Student: The target is a DUF559 domain-containing protein: MTEPLPTYHTDEMPSEPERAFLTHWHQLASGYPEPLCQENGGELLFATEVGRKFRFDFAWPKLRVAVEIDGGQWKSKGGRHARDTDREKHNCAVSLGWYVLRYSPEMVESDPVRMIREVVSLLKRRLDE

The starting antibody Fv is: VH: QVQLKQSGPGLVQPSQSLSITCTVSGFSLTSYSVHWVRQSPGKGLEWLGVIFKLGIIAYNTPFTSRLSINKDNSKSQVFFKMNSLQSNDTAIYYCARLVSTRYNDSSYWGQGTLVTVSA VL: DILLTQSPVILSVSPGERVSFSCRASQSVDNNLHWYQQRTNGSPRLLIKYASTLDSGIPSRFSGSGSGTDFTLSINSVESEDIADYYCQQDFFVPFTFGAGTKLELK

Structure prediction before any mutation:
């Protein structure tokens, strides 16, 4: 497994949905490896090897698993450029061999158990494989 | 044939350390995780921890401060060390290869190591 | 931690009878529930994996059913070699956990 470049830390506070994700994670999946995230080591800059500054909200680099909480999209104007940049980020992650799960703030709030089960199932598969 | 063979029985004095070596054959430690489970009259079967094939380690929370699991892939050996044993740590300790989510696989257990901690 | 509650503690049956073992999980483990047999002085032996899949070499009189929180192991015609303790185990959440077991004995 190729070791990623050093994590780029920002001073940005995690969003409320991101904090909620981590709370649910600790309640339901505390025995699984901890993700890199704003509250734990900073957000991973996963695309520096290809000259991009894309980050994951939550990452397990050794397993190539990431979780994205799409709450930041509500702050953008929602124009074509914002949607295309999101597609570029996803395509970049896939091209670099990442497994990415994406959740909206509504999904984090309304069915957190299902969300965490999906993440756990993916991590377990990656840990076994 | 898949086998897990454990080092011999242990008589341990209170506050001392327990060490068990699990030697595996018939599979590679780079392809499968190895788990540790103990069995006692008081707590039954209790999962202690795992070393995953990629070298990631997870411990059951009560044991995090005193349990160490390591492996040597080239020697096909997994090492279990637990410190500060007390009488309630008396149990049969197993290493095991458990069912994998991606593999239609079986479960393989060591013969067990009886560990007695004198009162 | 996921609590697995097995019932009953002891099953006493005559050879040839059908017997069922219950395992209830404190929260859903999907189908990540496995059944083991343990004879006196033996290591655990896998019987059923993923709630309902018979492990290779296990007699067809054994079967498993359930998903989520309620699981059942069945032996449709008990034989004397089936005298053992039976455990359920979940591996969806870490730590992995086991039930306390059900002892099967013959009358």
């Amino acid at each position: 497994m190729t070791e990623p470049l050093p994590t780029y830390h920002t001073d940005e506070m995690p969003s409320e949905p991101e904090r909620a994700f981590l709370t649910h994670w600790h309640q339901l999946a505390s025995g699984y490896p901890e993700p890199l995230c704003q509250e734990n080591g900073g957000e991973l800059l996963f695309a520096t090897e290809v000259g991009r500054k894309f980050r994951f909200d939550f990452a397990w680099p050794k397993l190539r698993v990431a979780v994205e909480i799409d709450g930041g999209q509500w702050k953008s104007k929602g124009g074509r450029h914002a949607r295309d940049t999101d597609r570029e980020k996803h395509n970049c992650a896939v091209s670099l061999g990442w497994y990415v799960l994406r959740y909206s703030p509504e999904m984090v709030e309304s069915d957190p158990v299902r969300m965490i089960r999906e993440v756990v199932s993916l991590l377990k598969r990656r840990l076994d494989e | 044939q898949v086998q897990l063979k454990q080092s011999g029985p242990g008589l341990v004095q209170p506050s001392q350390s327990l060490s068990i070596t699990c030697t595996v054959s018939g599979f590679s430690l780079t392809s499968y995780s190895v788990h540790w489970v103990r069995q006692s009259p008081g707590k039954g079967l209790e999962w202690l921890g795992v070393i995953f094939k990629l070298g990631i380690i997870a411990y059951n929370t009560p044991f995090t401060s005193r349990l160490s699991i390591n492996k040597d892939n080239s020697k096909s050996q997994v090492f279990f060390k637990m410190n500060s044993l007390q009488s309630n740590d008396t149990a049969i300790y197993y290493c095991a290869r458990l069912v994998s989510t991606r593999y239609n696989d079986s479960s393989y257990w060591g013969q067990g190591t009886l560990v007695t901690v004198s009162a | 931690d996921i609590l697995l509650t097995q019932s009953p503690v002891i099953l006493s049956v005559s050879p040839g009878e059908r017997v069922s073992f219950s395992c209830r999980a404190s929260q859903s483990v999907d189908n990540n529930l496995h059944w083991y047999q343990q004879r006196t002085n033996g290591s655990p032996r896998l019987l059923i994996k993923y709630a309902s899949t018979l492990d290779s070499g296990i007699p067809s009189r054994f079967s498993g059913s359930g998903s989520g929180t309620d699981f059942t192991l069945s032996i449709n015609s008990v034989e004397s070699e089936d005298i053992a303790d039976y455990y359920c185990q979940q591996d969806f959440f870490v730590p992995f956990t086991f039930g306390a077991g059900t002892k099967l004995e013959l009358k």

Tutor: All structures and binding outcomes here are computed predictions, not measurements.

Student: Numbering each chain sequentially, would HC Thr101→Asp with LC Phe93→Val likely compromise the binder's hold?

Tutor: Yes, the predicted hold weakens, so the starting design remains the incumbent. HC Thr101, in CDR-H3, packs against target Lys124 and hydrogen-bonds to target Asp128 through both backbone and side chain. LC Phe93, in CDR-L3, rests on target Leu28. The variant has no reliable pose. Aspartate might repel Asp128 and valine might fall short of Leu28, but their effects cannot be separated.

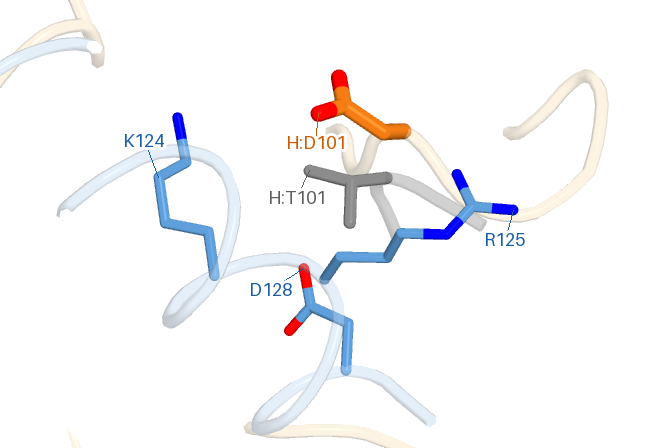
HC Thr101→Asp near target Lys124, Arg125 and Asp128, with the old side chain gray, the new one orange and target residues blue. These views use one predicted model apiece and draw its polar contacts as dashes; the text follows the consensus of the predictions, so the two can differ.

Student: True or false: with HC Lys53→Asn, the binder no longer binds as well as the incumbent.

Tutor: True, it is predicted to bind less well. This CDR-H2 lysine lies against target Asp128 and Glu129, at the chain's end, and hydrogen-bonds to their backbone. Asparagine is shorter and neutral, but with no trustworthy pose the cause stays open.

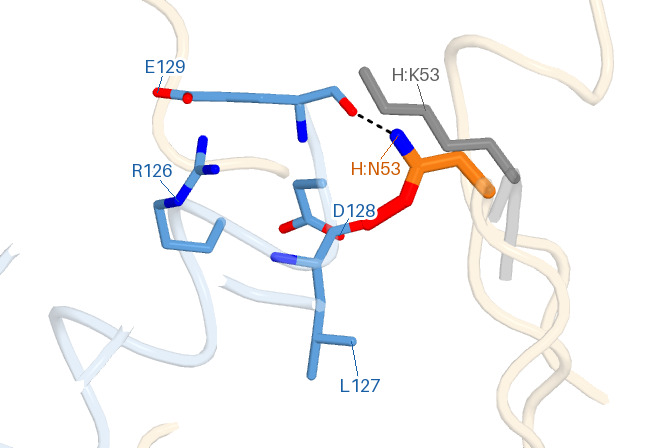
HC Lys53→Asn beside target Arg126, Leu127, Asp128 and Glu129.

Student: Is the variant with HC Ile56→Met and LC Val29→Lys a weaker or stronger partner?

Tutor: Weaker, the prediction suggests. HC Ile56, in CDR-H2, nestles against target Pro33, Lys62 and Leu63, while LC Val29, in CDR-L1, only grazes target Arg117. The new complex cannot be placed with confidence. Flexible methionine may fit less snugly, or lysine may bring unwelcome positive charge near Arg117.

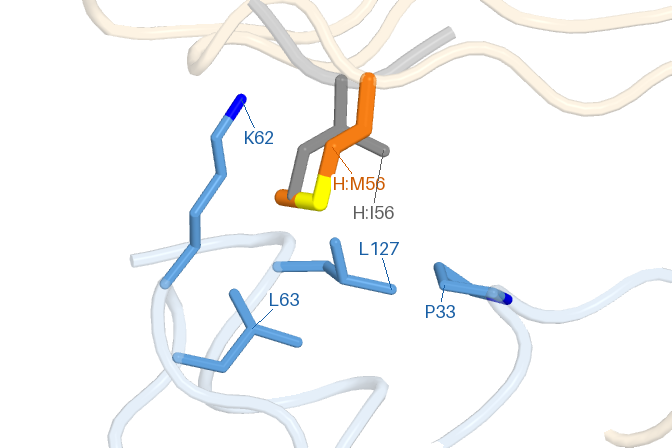
HC Ile56→Met with target Pro33, Lys62, Leu63 and Leu127.

Student: Describe the change in predicted affinity from LC Asp91→Glu with LC Phe93→Leu.

Tutor: Predicted affinity falls. LC Asp91, in CDR-L3, holds target Lys124 with a salt bridge and a backbone hydrogen bond. Glutamate keeps the charge but adds length, while leucine removes the ring that meets target Leu28. No dependable pose emerges, and either substitution could be responsible.

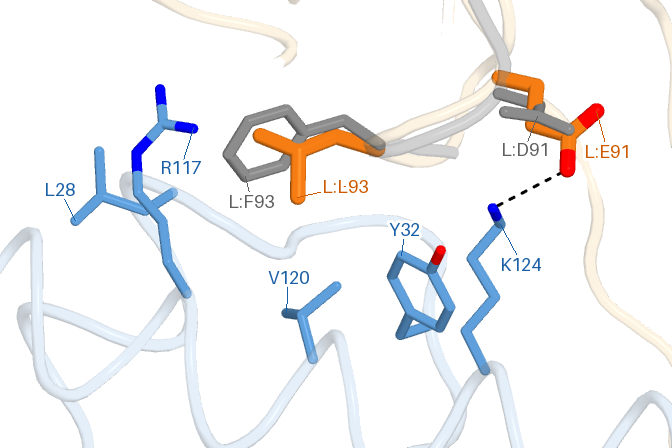
LC Asp91→Glu and LC Phe93→Leu with target Leu28, Tyr32, Arg117, Val120 and Lys124.

Student: So if I introduce LC Asp30→Thr and LC Phe96→Ile, does binding go down?

Tutor: Yes, predicted binding drops. LC Asp30, in CDR-L1, forms a salt bridge with target Arg117, which neutral threonine cannot do. LC Phe96 only brushes target Lys124, though it might support its own CDR-L3 loop. The lost charge is a plausible cause, but this is a double substitution with an uncertain pose.

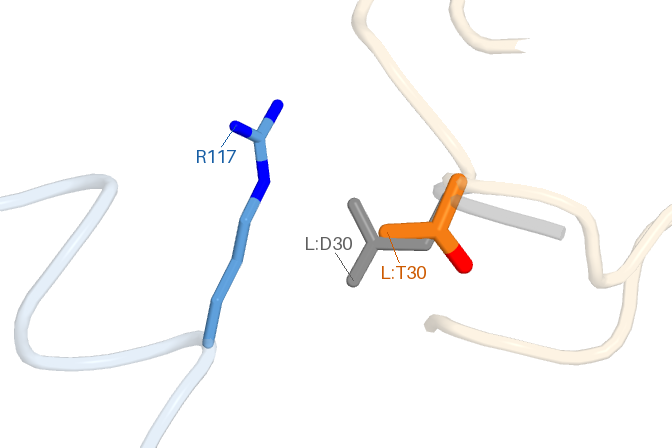
LC Asp30→Thr beside target Arg117.

Student: Would HC Phe52→Tyr with LC Ser28→Gln likely compromise the hold?

Tutor: Unlikely; the predicted hold tightens, and this becomes the incumbent. In CDR-H2, HC Tyr52 packs against target Leu127 just as phenylalanine does. In CDR-L1, LC Gln28 keeps serine's backbone hydrogen bond to target Arg117 but trades the side-chain bond for packing. The longer side chain may cover the arginine better, although the gain belongs to the pair.

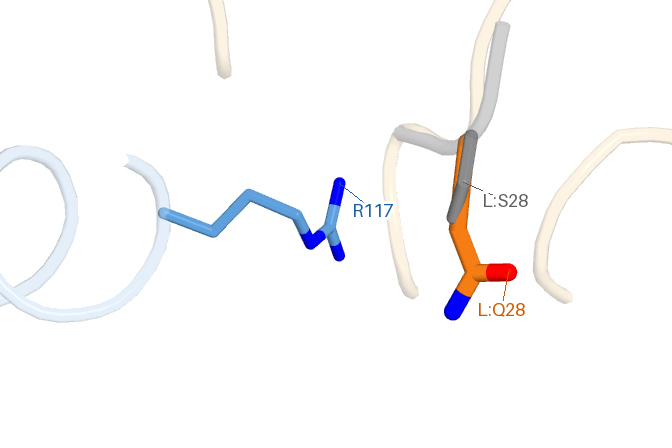
LC Ser28→Gln beside target Arg117.

Student: True or false: with LC Phe92→Asn, the binder no longer binds as well as the incumbent.

Tutor: True, it is predicted to bind far less well. This CDR-L3 phenylalanine lies against Arg117, Val120 and Ser121 on a target helix, and its backbone hydrogen-bonds to target Tyr32. Asparagine yields no credible pose. I infer that a small polar side chain cannot cover the greasy surface of Val120 and the stem of Arg117.

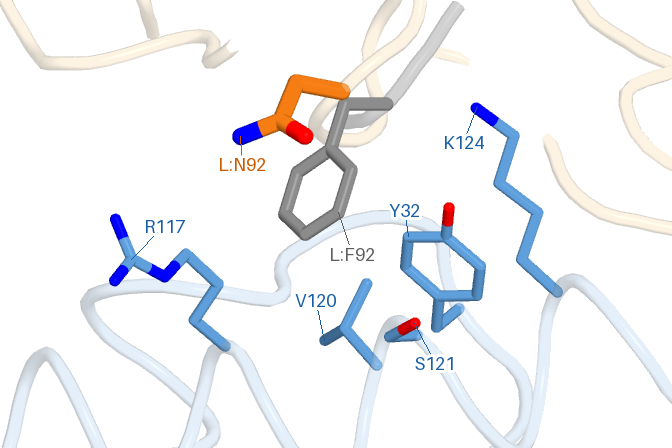
LC Phe92→Asn with target Tyr32, Arg117, Val120, Ser121 and Lys124.

Student: Is the variant with HC Ser33→Gly and LC Phe92→Ser a weaker or stronger partner?

Tutor: Much weaker, it appears from the prediction. HC Ser33, in CDR-H1, makes only glancing contact with target Leu127, whereas LC Phe92 covers that helical patch. The variant's pose is unresolved. Another small polar residue at LC 92 fits the previous round's explanation, though glycine could also contribute by loosening its loop.

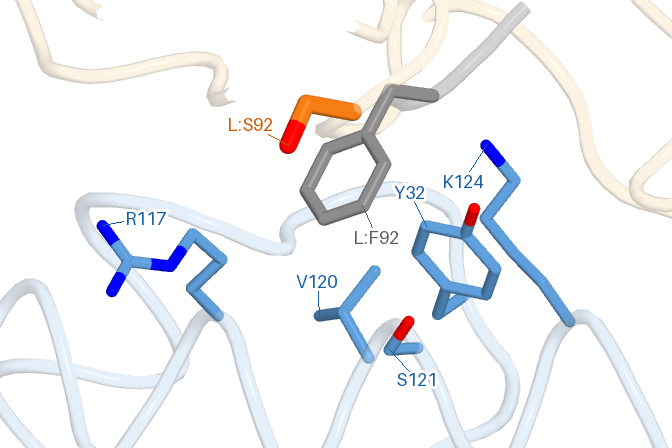
LC Phe92→Ser with target Tyr32, Arg117, Val120, Ser121 and Lys124.

Student: Describe the change in predicted affinity from HC Tyr52→Leu.

Tutor: Predicted affinity falls sharply. Tyrosine sits against target Leu127, and leucine leaves no convincing pose. Since phenylalanine also makes that contact, the site probably needs a broad aromatic face, and hydrophobicity alone seems insufficient.

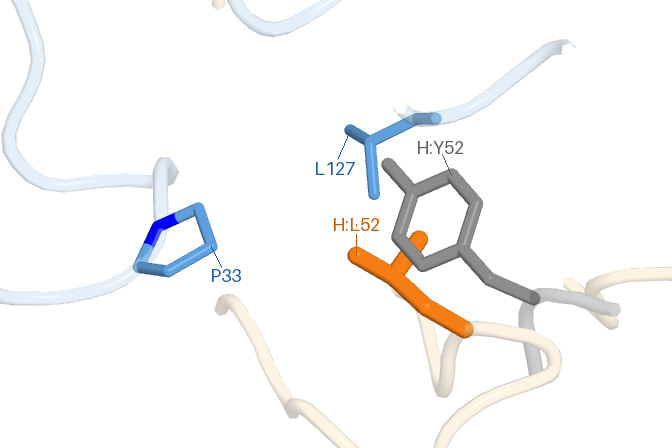
HC Tyr52→Leu near target Pro33 and Leu127.

Student: So if I introduce HC Ala58→Leu, does binding go down?

Tutor: No, predicted binding goes up greatly, making this the incumbent. The CDR-H2 alanine scarcely reaches target Gly31, while leucine packs against Pro33 in the same target loop. Covering proline's nonpolar ring probably explains the gain. Elsewhere, HC Thr101 gains a hydrogen bond to target Glu129, HC Lys53 loses its bond to the backbone of target Asp128, and LC Asp91 loses its salt bridge to target Lys124.

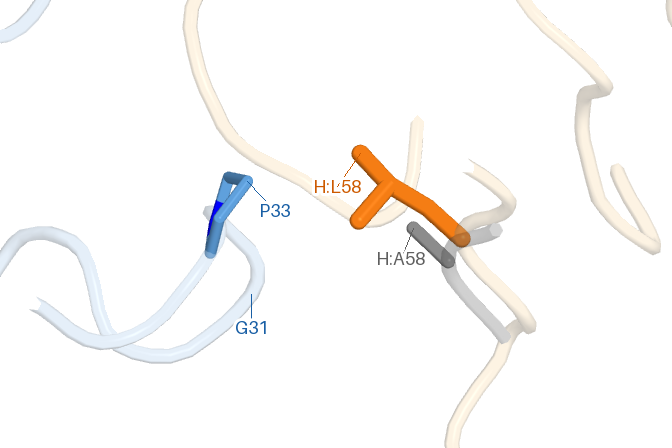
HC Ala58→Leu beside target Gly31 and Pro33.

Student: Would HC Tyr103→Glu with LC Phe92→Leu likely compromise the hold?

Tutor: Unlikely; the hold is expected to tighten, and both substitutions join the incumbent. HC 103, in CDR-H3, has no stable target contact before or after. LC Leu92 keeps the backbone bond to target Tyr32 and the packing on Arg117 and Val120, and restores a contact with Ser121 that the previous incumbent lacks. So this site apparently accepts hydrophobic bulk without a ring.

LC Asp91 also regains its salt bridge to target Lys124, and LC Asp30 now packs against target Arg117. Meanwhile HC Ile56, Thr101 and Arg102 lose contacts with target Leu63, Glu129 and Asp128, respectively. Neither substitution can take sole credit.

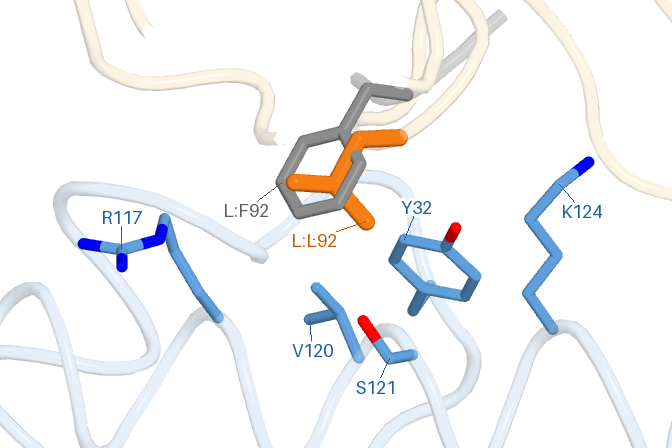
LC Phe92→Leu with target Tyr32, Arg117, Val120, Ser121 and Lys124.

Student: True or false: with LC Asp30→Gln and LC Val94→Met, the binder no longer binds as well as the incumbent.

Tutor: True, predicted binding is weaker. LC Gln30 still lies against target Arg117 but gives up the salt bridge. LC Met94, in CDR-L3, meets target Gly31 and Tyr32 just as valine does, and HC Ile56 recovers its contact with target Leu63. The missing charge is the likelier cause, in line with the threonine round, though neither round isolates it.

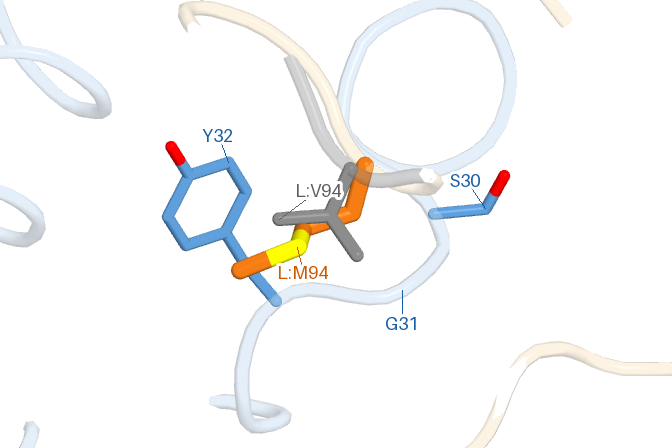
LC Val94→Met near target Ser30, Gly31 and Tyr32.

Student: Is the HC Lys53→Gly variant a weaker or stronger partner?

Tutor: Apparently neither; predicted binding is about the same, so the incumbent stays. Lysine packs against target Glu129 and hydrogen-bonds to its backbone, and glycine drops these contacts. HC Arg102 picks up a bond to the backbone of target Asp128, and HC Ile56 touches target Leu63, which may compensate. Lysine thus looks dispensable in this design, and the earlier setback with asparagine, in a different background, remains unexplained.

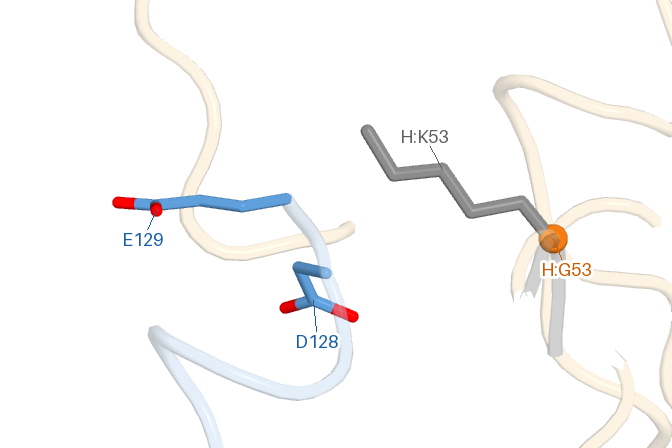
HC Lys53→Gly beside target Asp128 and Glu129.

Student: Describe the change in predicted affinity from HC Lys53→Arg with LC Val94→Phe.

Tutor: Predicted affinity falls. HC Arg53 keeps the contacts with target Glu129 and adds a hydrogen bond to the backbone of target Arg126, but sits close to that residue's positive charge. LC Phe94 still meets target Gly31 and Tyr32 and adds backbone hydrogen bonding to target Ser30. Although the HC gains contacts elsewhere, LC Gln28, Leu92 and Phe93 lose packing on target Arg117, Ser121 and Leu28, respectively. Charge repulsion or displacement by the larger ring could outweigh the new bonds.

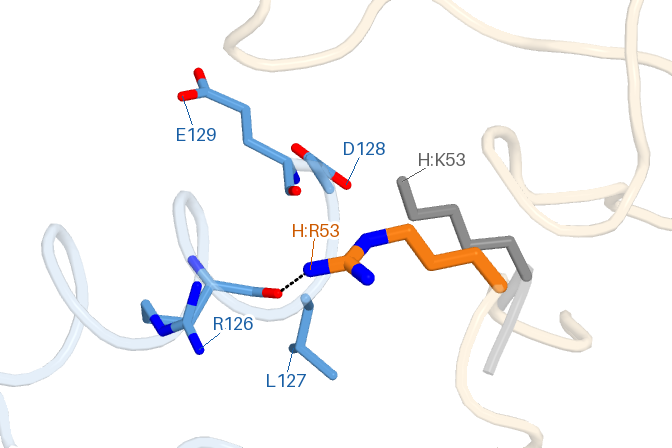
HC Lys53→Arg with target Arg126, Leu127, Asp128 and Glu129.

Student: Which design is best overall?

Tutor: The incumbent from round eleven, which adds HC Tyr52, Leu58 and Glu103 and LC Gln28 and Leu92 to the starting design. It has a confidently modelled interface and is predicted to bind far better than the start. Its sequence is: VH: QVQLKQSGPGLVQPSQSLSITCTVSGFSLTSYSVHWVRQSPGKGLEWLGVIYKLGIILYNTPFTSRLSINKDNSKSQVFFKMNSLQSNDTAIYYCARLVSTRENDSSYWGQGTLVTVSA VL: DILLTQSPVILSVSPGERVSFSCRASQQVDNNLHWYQQRTNGSPRLLIKYASTLDSGIPSRFSGSGSGTDFTLSINSVESEDIADYYCQQDLFVPFTFGAGTKLELK

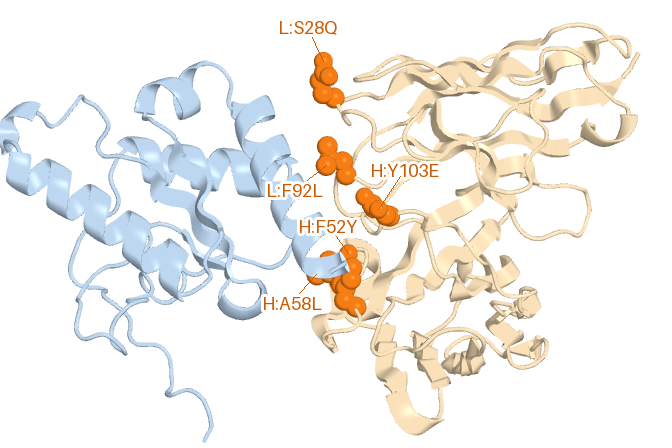
The final complex, with the target pale blue, the binder pale orange and side chains that differ from the start as orange spheres.

Student: What does this target want from a binder?

Tutor: The predictions favor hydrophobic cover for its last helix and the neighboring loop. Single substitutions give the clearest evidence: an aromatic ring at HC 52 against target Leu127, leucine at HC 58 against target Pro33, and hydrophobic bulk at LC 92 against target Arg117 and Val120.

Paired substitutions give less certain support for aspartates at LC 30 and 91, facing target Arg117 and Lys124, and for HC Thr101 bonding to target Asp128. The same goes for LC Gln28 at target Arg117, HC Ile56 at Lys62, LC Phe93 at Leu28 and LC Val94 at Gly31 and Tyr32.

The predictions disfavor small polar residues at LC 92, leucine at HC 52 and asparagine at HC 53, although glycine is tolerated there. More tentatively, they argue against neutralizing LC 30, enlarging LC 94, or placing like charges beside target Asp128 or Arg126.